Side-chain swaps in a minibinder against a carboxymuconolactone decarboxylase family protein

The target is a carboxymuconolactone decarboxylase family protein from Actinomycetes. Its binding site combines several helices with loop segments near both ends of the chain.

Target sequence: MTTARMKNPALVLPDAMKGIQAIYKAMYQGGVSPQILELVHLRASQINGCSACVFAGVEGARKHGETDERLHAVAAWREAPFFTDEERAALALTEAATRIADRSGKAVPDDVWDEAADHFNQEQLSAIILMISLTNFFNRINTTIEEPAGATWN

The starting design is a helical minibinder of 88 residues that meets this site mainly through helices 2 and 4.

Starting sequence: SNSEENDKYGLFYYQNFMMMASALREYVRENHPEVSDERLREILKGLTDDQMIYFVNMLLDQVNGEGKYGTLDDLFEDVLEQLLEIAR

Computed backbone of the complex, before any changes:
Amino acid sequence: MTTARMKNPALVLPDAMKGIQAIYKAMYQGGVSPQILELVHLRASQINGCSACVFAGVEGARKHGETDERLHAVAAWREAPFFTDEERAALALTEAATRIADRSGKAVPDDVWDEAADHFNQEQLSAIILMISLTNFFNRINTTIEEPAGATWN
Amino acid sequence: SNSEENDKYGLFYYQNFMMMASALREYVRENHPEVSDERLREILKGLTDDQMIYFVNMLLDQVNGEGKYGTLDDLFEDVLEQLLEIAR
């Protein structure tokens, strides 16, 4: 697909972008490193199959010094030796919170939550949860309108 | 501030740049067929981070009701003109 089905809703509805900007601003107030937030974004985007999001996320992560080894391994982070315990906790939370419809029990198991809470304070958890939620929001928009990946524009 | 600089170079701007580029390409196909998709892609790939942020901010201002253009198409006409000038 080389053309989206329509213009992005954030370009069509006047107040949509203002809301998105406010949430991004709030998220960056939580004191979580850009590197962790980018891992969160990339992993959620992979799970939801948003190719435009994955492409944009890789470009952004590289600007913050992310390596090809780590980027290639995010989808298989559990078995990869490249991530800290803190990063693993954020990735585990991201997966659980993205796949909430796929579970028969608790959407976010207690052990996943407890591990994240061991590494992150309330402000940091708020930022991570907002990043997960905002990423899922964009994943749904971009996959619904078939936003093309960067093969056309990067 | 440093917080605003992080927002400026963060994922938000790259996502908006990709969204802008997709909409701009459709505008160019419709209104400037002399500019090929490949040429437009080459120009966009060649932008510095500061140039990318400049154009994204033009889009954000317009969409947020703070821009100077009557329509998004008016914005995209000016964006294309500036992109072609950068590419000279």

All structures and effects on binding described here come from computation rather than experiment. Each variant is built on and compared with the incumbent, the best design so far. Swaps always refer to the binder.

1. Y14N/R41W ranks about level with the starting design, which remains the incumbent. On helix 2, binder Y14 lies against target G60 and K63, whereas asparagine hydrogen-bonds to the backbone of target A56. On helix 3, tryptophan at position 41 loses the arginine's contact with target T152 but stays against target W153 and bonds to its backbone. The gains and losses may offset each other.

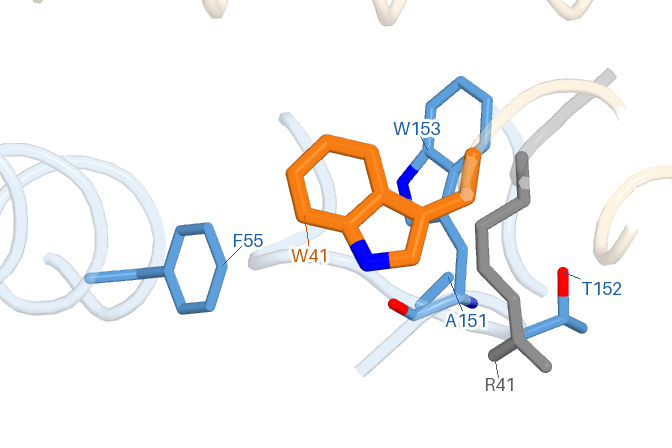
R41W is shown with the old side chain in gray, the new one in orange, and target F55, A151, T152 and W153 in blue. Only one of the repeated predictions is pictured each time, with dashes for its possible hydrogen bonds; the description keeps to bonds found in a majority of the models.

2. R25V/V63A is predicted to bind about as well as the incumbent and is not kept. Valine at position 25 of helix 2 loses the contact with target T152. Alanine at position 63 of helix 4 retains target M17 but no longer reaches target L11. Shortening both side chains appears tolerable.

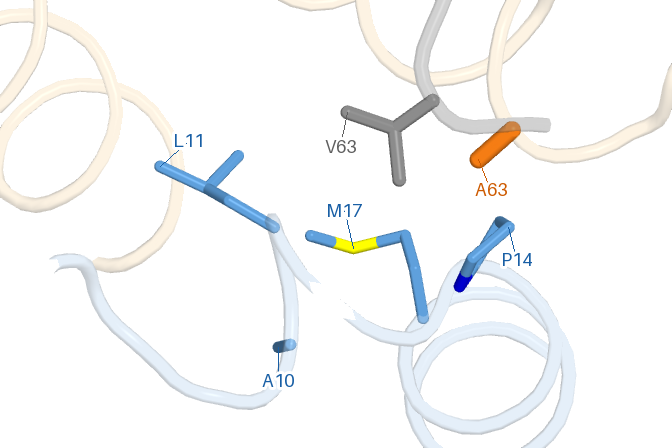
V63A is shown beside target A10, L11, P14 and M17.

3. F17P leaves the ranking essentially unchanged, and the incumbent stands. Binder F17 has no consistent partner in the starting complex, while proline rests against target W153. Proline lacks a backbone amide hydrogen and tends to distort helices, so strain in helix 2 may cancel the value of this contact.

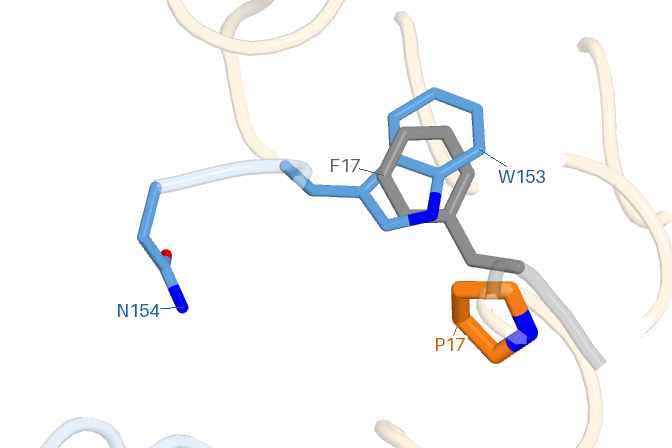
F17P is shown with target W153 and N154.

4. R41M/K45T is predicted to destabilize the complex and is dropped. In the incumbent, binder R41 lies against target T152 and W153, and K45, also on helix 3, grazes target W153 and N154. The variant cannot be placed reliably on the target. A weaker hold on the target's C-terminal loop is plausible, but neither swap is tested alone.

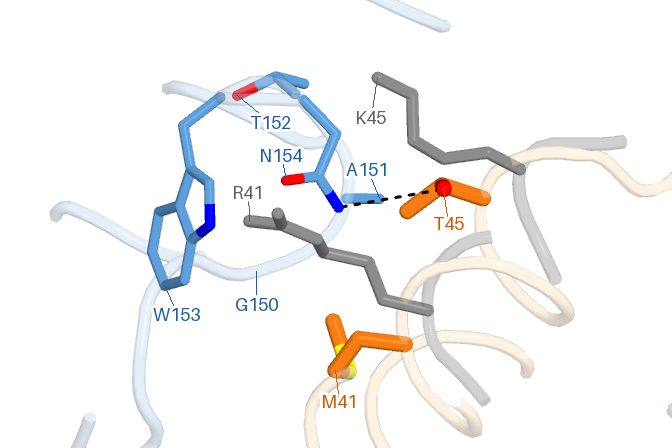
R41M/K45T is shown with target residues G150 through N154.

5. A21V ranks alongside the incumbent and is not carried forward. Alanine at this helix 2 position only brushes target W153. The larger valine meets target T152, as binder M18 now does, but the extra packing brings no evident advantage.

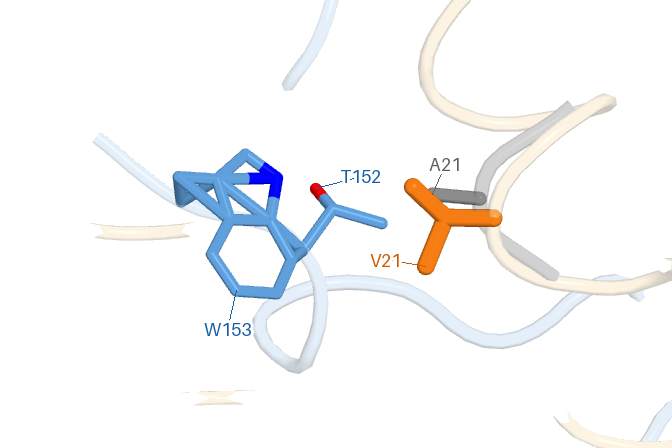
A21V is shown next to target T152 and W153.

6. R25S has little predicted effect on binding, so the incumbent stays. Serine gives up the arginine's contact with target T152. Because this swap comes alone, it suggests that the contact contributes little in the starting design.

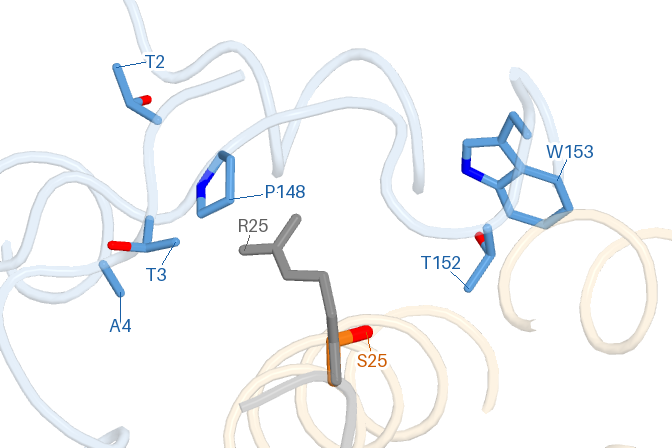
R25S is shown with target T2, T3, P148 and T152.

7. R25K ranks about the same and is set aside. Lysine preserves the positive charge but only skims target T2, while binder L44 picks up target T152. With serine and lysine faring alike, position 25 seems not to require a positive charge in this background.

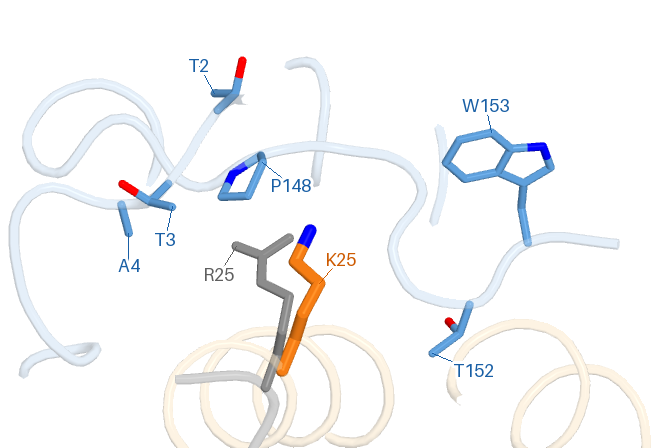
R25K is shown near target T2, T3, P148 and T152.

8. A23F is predicted to bind worse and is rejected. Binder A23, on helix 2, makes only glancing contact with target L11. No dependable model of the variant complex emerges, so its contacts cannot explain the loss. One possibility is that there is too little room for an aromatic ring.

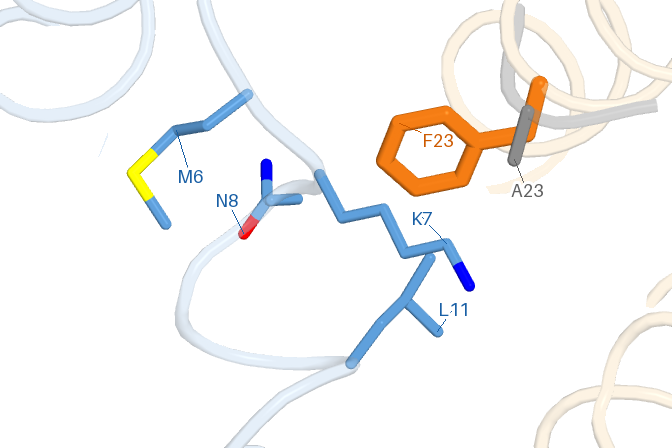
A23F is shown beside target M6, K7, N8 and L11.

9. L11V/E26I roughly ties with the incumbent, which is retained. Early in helix 2, valine at position 11 keeps the leucine's contact with target H41 and adds target E38. Isoleucine at position 26 still touches target T3 but cannot form the glutamate's hydrogen bond. Added packing, including binder A23 against target K7, may compensate for the lost polar contacts.

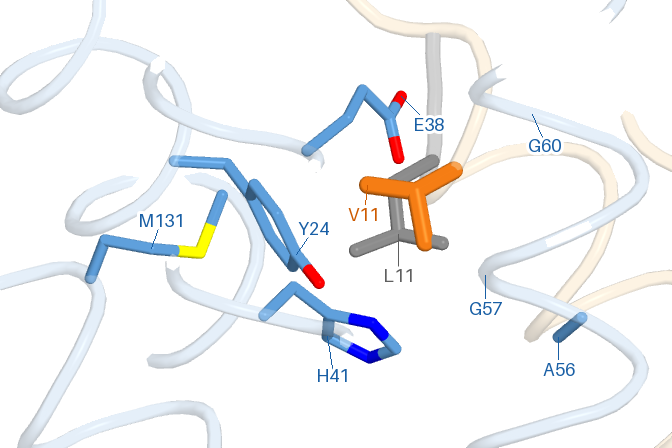
L11V is shown among target Y24, E38, H41 and M131.

10. R41M/N64M ranks lower and is discarded. The swaps remove the arginine that lies against target T152 and W153, and the helix 4 asparagine that hydrogen-bonds to target K18 and Q21. The new binding geometry is too uncertain to interpret. R41M is shared with variant 4, which casts suspicion on it without isolating its effect.

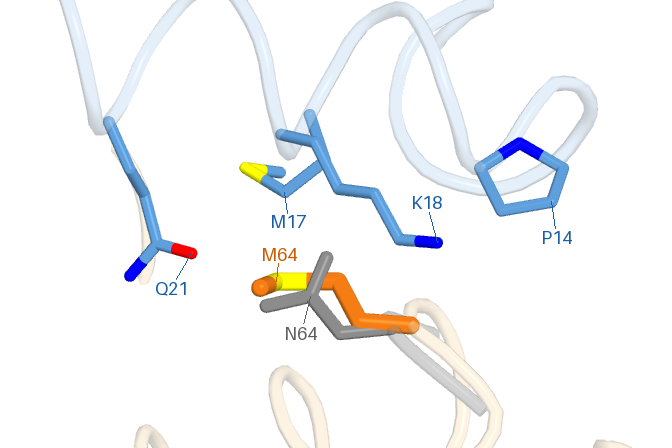
N64M is shown with target P14, M17, K18 and Q21.

11. L11V/V63A is predicted neither to stabilize nor to destabilize the complex and is not adopted. Binder V11 retains target H41 and this time adds target M131, while binder A63 again keeps target M17 and loses target L11. Both positions appear to accept a smaller nonpolar side chain.

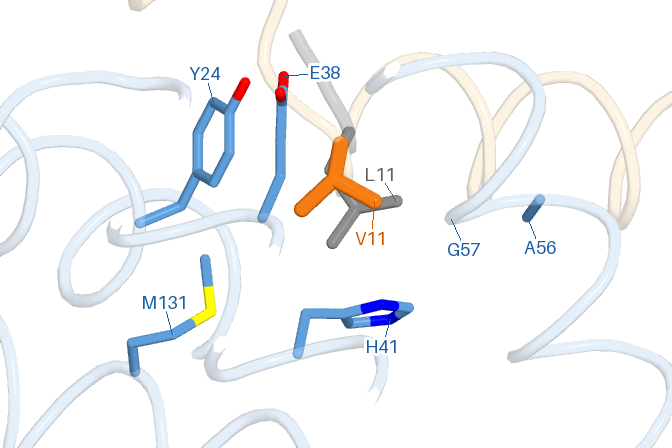
L11V is shown with target H41, A56, G57 and M131.

12. R25E/E26V is predicted to bind worse, leaving the incumbent in place. The original pair contacts target T152 and T3, respectively, and the variant has no trustworthy placement. Other swaps at position 25 are tolerated, as is isoleucine at 26, so the new negative charge is a reasonable suspect, perhaps through repulsion from target E147. A cost from E26V cannot be excluded.

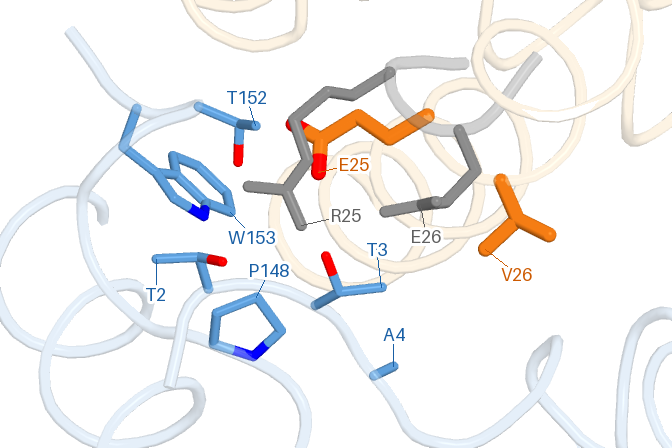
R25E/E26V is shown near target T2, T3, A4 and T152.

13. R25V/D49E makes no clear difference to the ranking and is not kept. Valine again loses target T152. On helix 4, binder D49 forms a salt bridge with target K63, which the longer glutamate hardly contacts. That bridge appears dispensable, as ion pairs exposed to water often are.

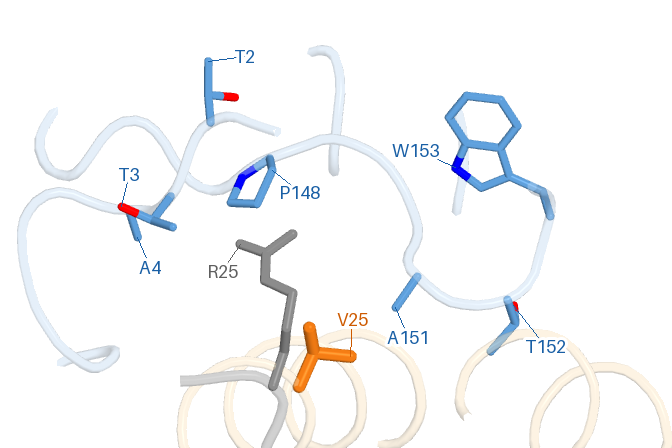
R25V is shown with target T3, P148, A151 and T152.

14. D7A/Q15L is predicted to bind much like the incumbent, which stands. Alanine at position 7 of helix 1 loses the aspartate's contact with target Y28 and just grazes target H64. Leucine at position 15 of helix 2 replaces hydrogen bonds to target Y24 and H41 with packing against that histidine. Nonpolar contact may substitute adequately for those bonds.

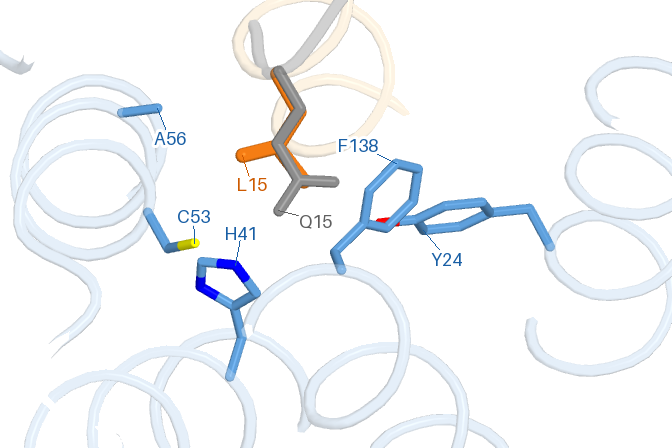
Q15L is shown among target Y24, H41, A56 and F138.

15. D7E/Y14V ranks higher and becomes the incumbent. Binder position 7 exchanges contact with target Y28 for a hydrogen bond from its backbone to target H64. Valine at position 14 nestles against target A56, E59 and K63, whereas tyrosine meets target G60 and K63. A compact side chain may fit this target helix more closely, although the two swaps cannot be credited separately.

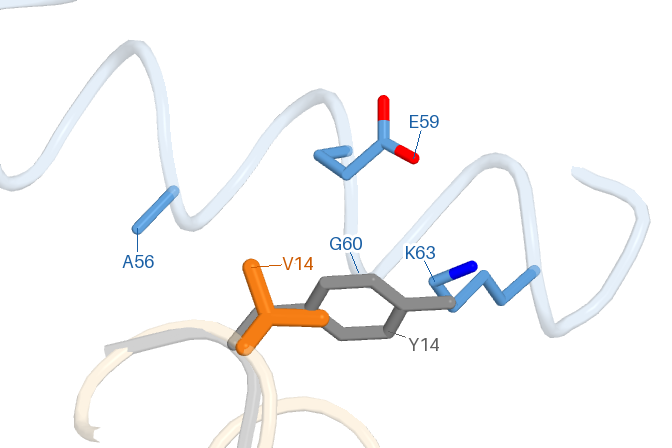
Y14V is shown beside target A56, E59, G60 and K63.

16. M19I, added to D7E/Y14V, is predicted to stabilize the complex and is carried forward. Both side chains at this helix 2 position touch target N8 and L11, but the binder shifts its seating. The backbones of binder L11 and F12 gain hydrogen bonds to target Y28, and binder L11 reaches target M131, while binder V14 leaves target E59 and K63. The benefit may come from this repositioning, since the local partners are unchanged.

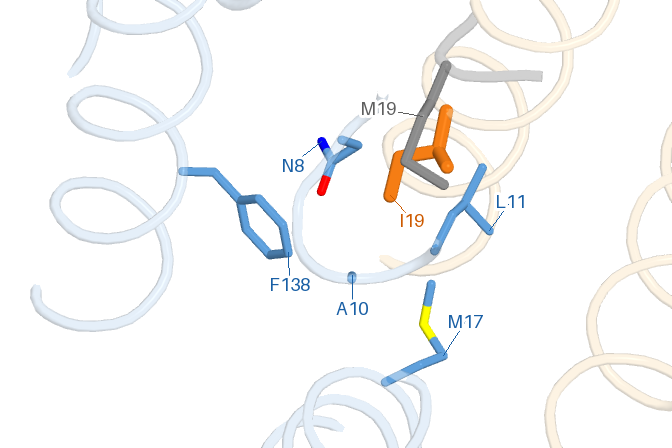
M19I is shown with target N8, L11, M17 and F138.

17. N16M/N64I is predicted to bind far better and takes over as the incumbent. Methionine at position 16 of helix 2 lies against target M17, as the asparagine does. Isoleucine at position 64 trades a hydrogen bond to target Q21 for packing against target M17, K18 and Q21. Elsewhere, binder R25 gains a salt bridge with target E147. Surrounding the target methionine with nonpolar groups probably avoids the cost of stripping water from two amides, though each swap's share is unknown.

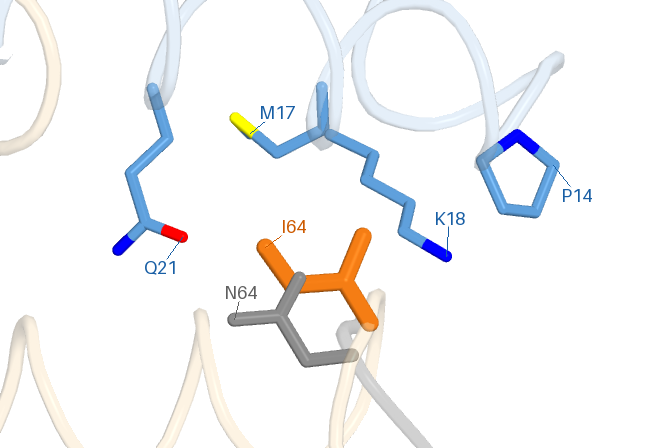
N64I is shown beside target P14, M17, K18 and Q21.

18. I19M ranks about level with the incumbent, so isoleucine stays. The restored methionine keeps target N8 and L11 and adds target A10 and F138, without a net gain. The advantage of isoleucine in variant 16 therefore seems to depend on the surrounding sequence.

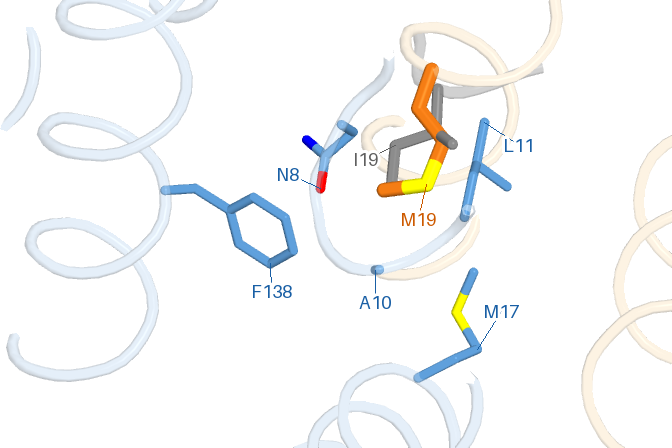
I19M is shown with target N8, A10, L11 and F138.

The best design overall is variant 17, which carries D7E/Y14V/N16M/M19I/N64I. It ranks far higher than the start, and its interface is modelled with confidence.

Final sequence: SNSEENEKYGLFYVQMFMIMASALREYVRENHPEVSDERLREILKGLTDDQMIYFVNMLLDQVIGEGKYGTLDDLFEDVLEQLLEIAR

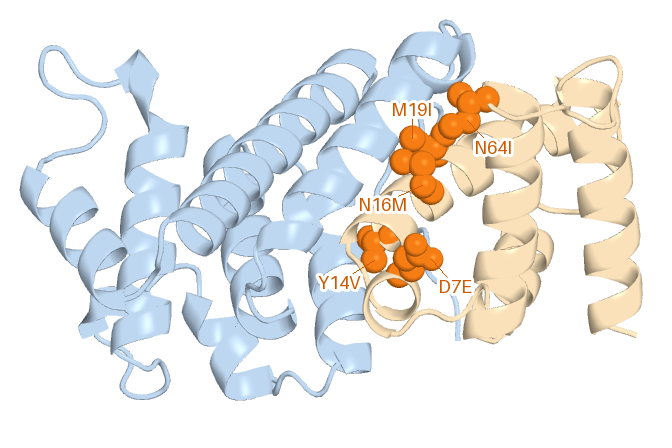
The final complex is shown with the target in pale blue, the binder in pale orange, and the side chains that differ from the start as orange spheres.

The predictions favor, above all, nonpolar side chains around target M17. Binder M16 and I64 supply these together with L60 and V63, although alanine is tolerated at 63 in the starting background. Along helix 2, the favored pattern is an aliphatic residue at 11 against target H41, phenylalanine at 12 against target Q21 and Y24, and isoleucine or methionine at 19 against target N8 and L11. A compact valine at 14, beside target A56, is favored in combination with glutamate at 7.

In the final model, binder F17, R41, K45, L47, D49 and M52 hold the target's C-terminal loop around W153 through packing and hydrogen bonds. Polar binder residues complete the interface, with S22 and R25 engaging target E147 and R29 engaging target T2 and T3. Position 25 accepts neutral or positive side chains in the starting background. The predictions argue against a bulky ring at binder position 23, against R25E/E26V, and against R41M paired with either K45T or N64M.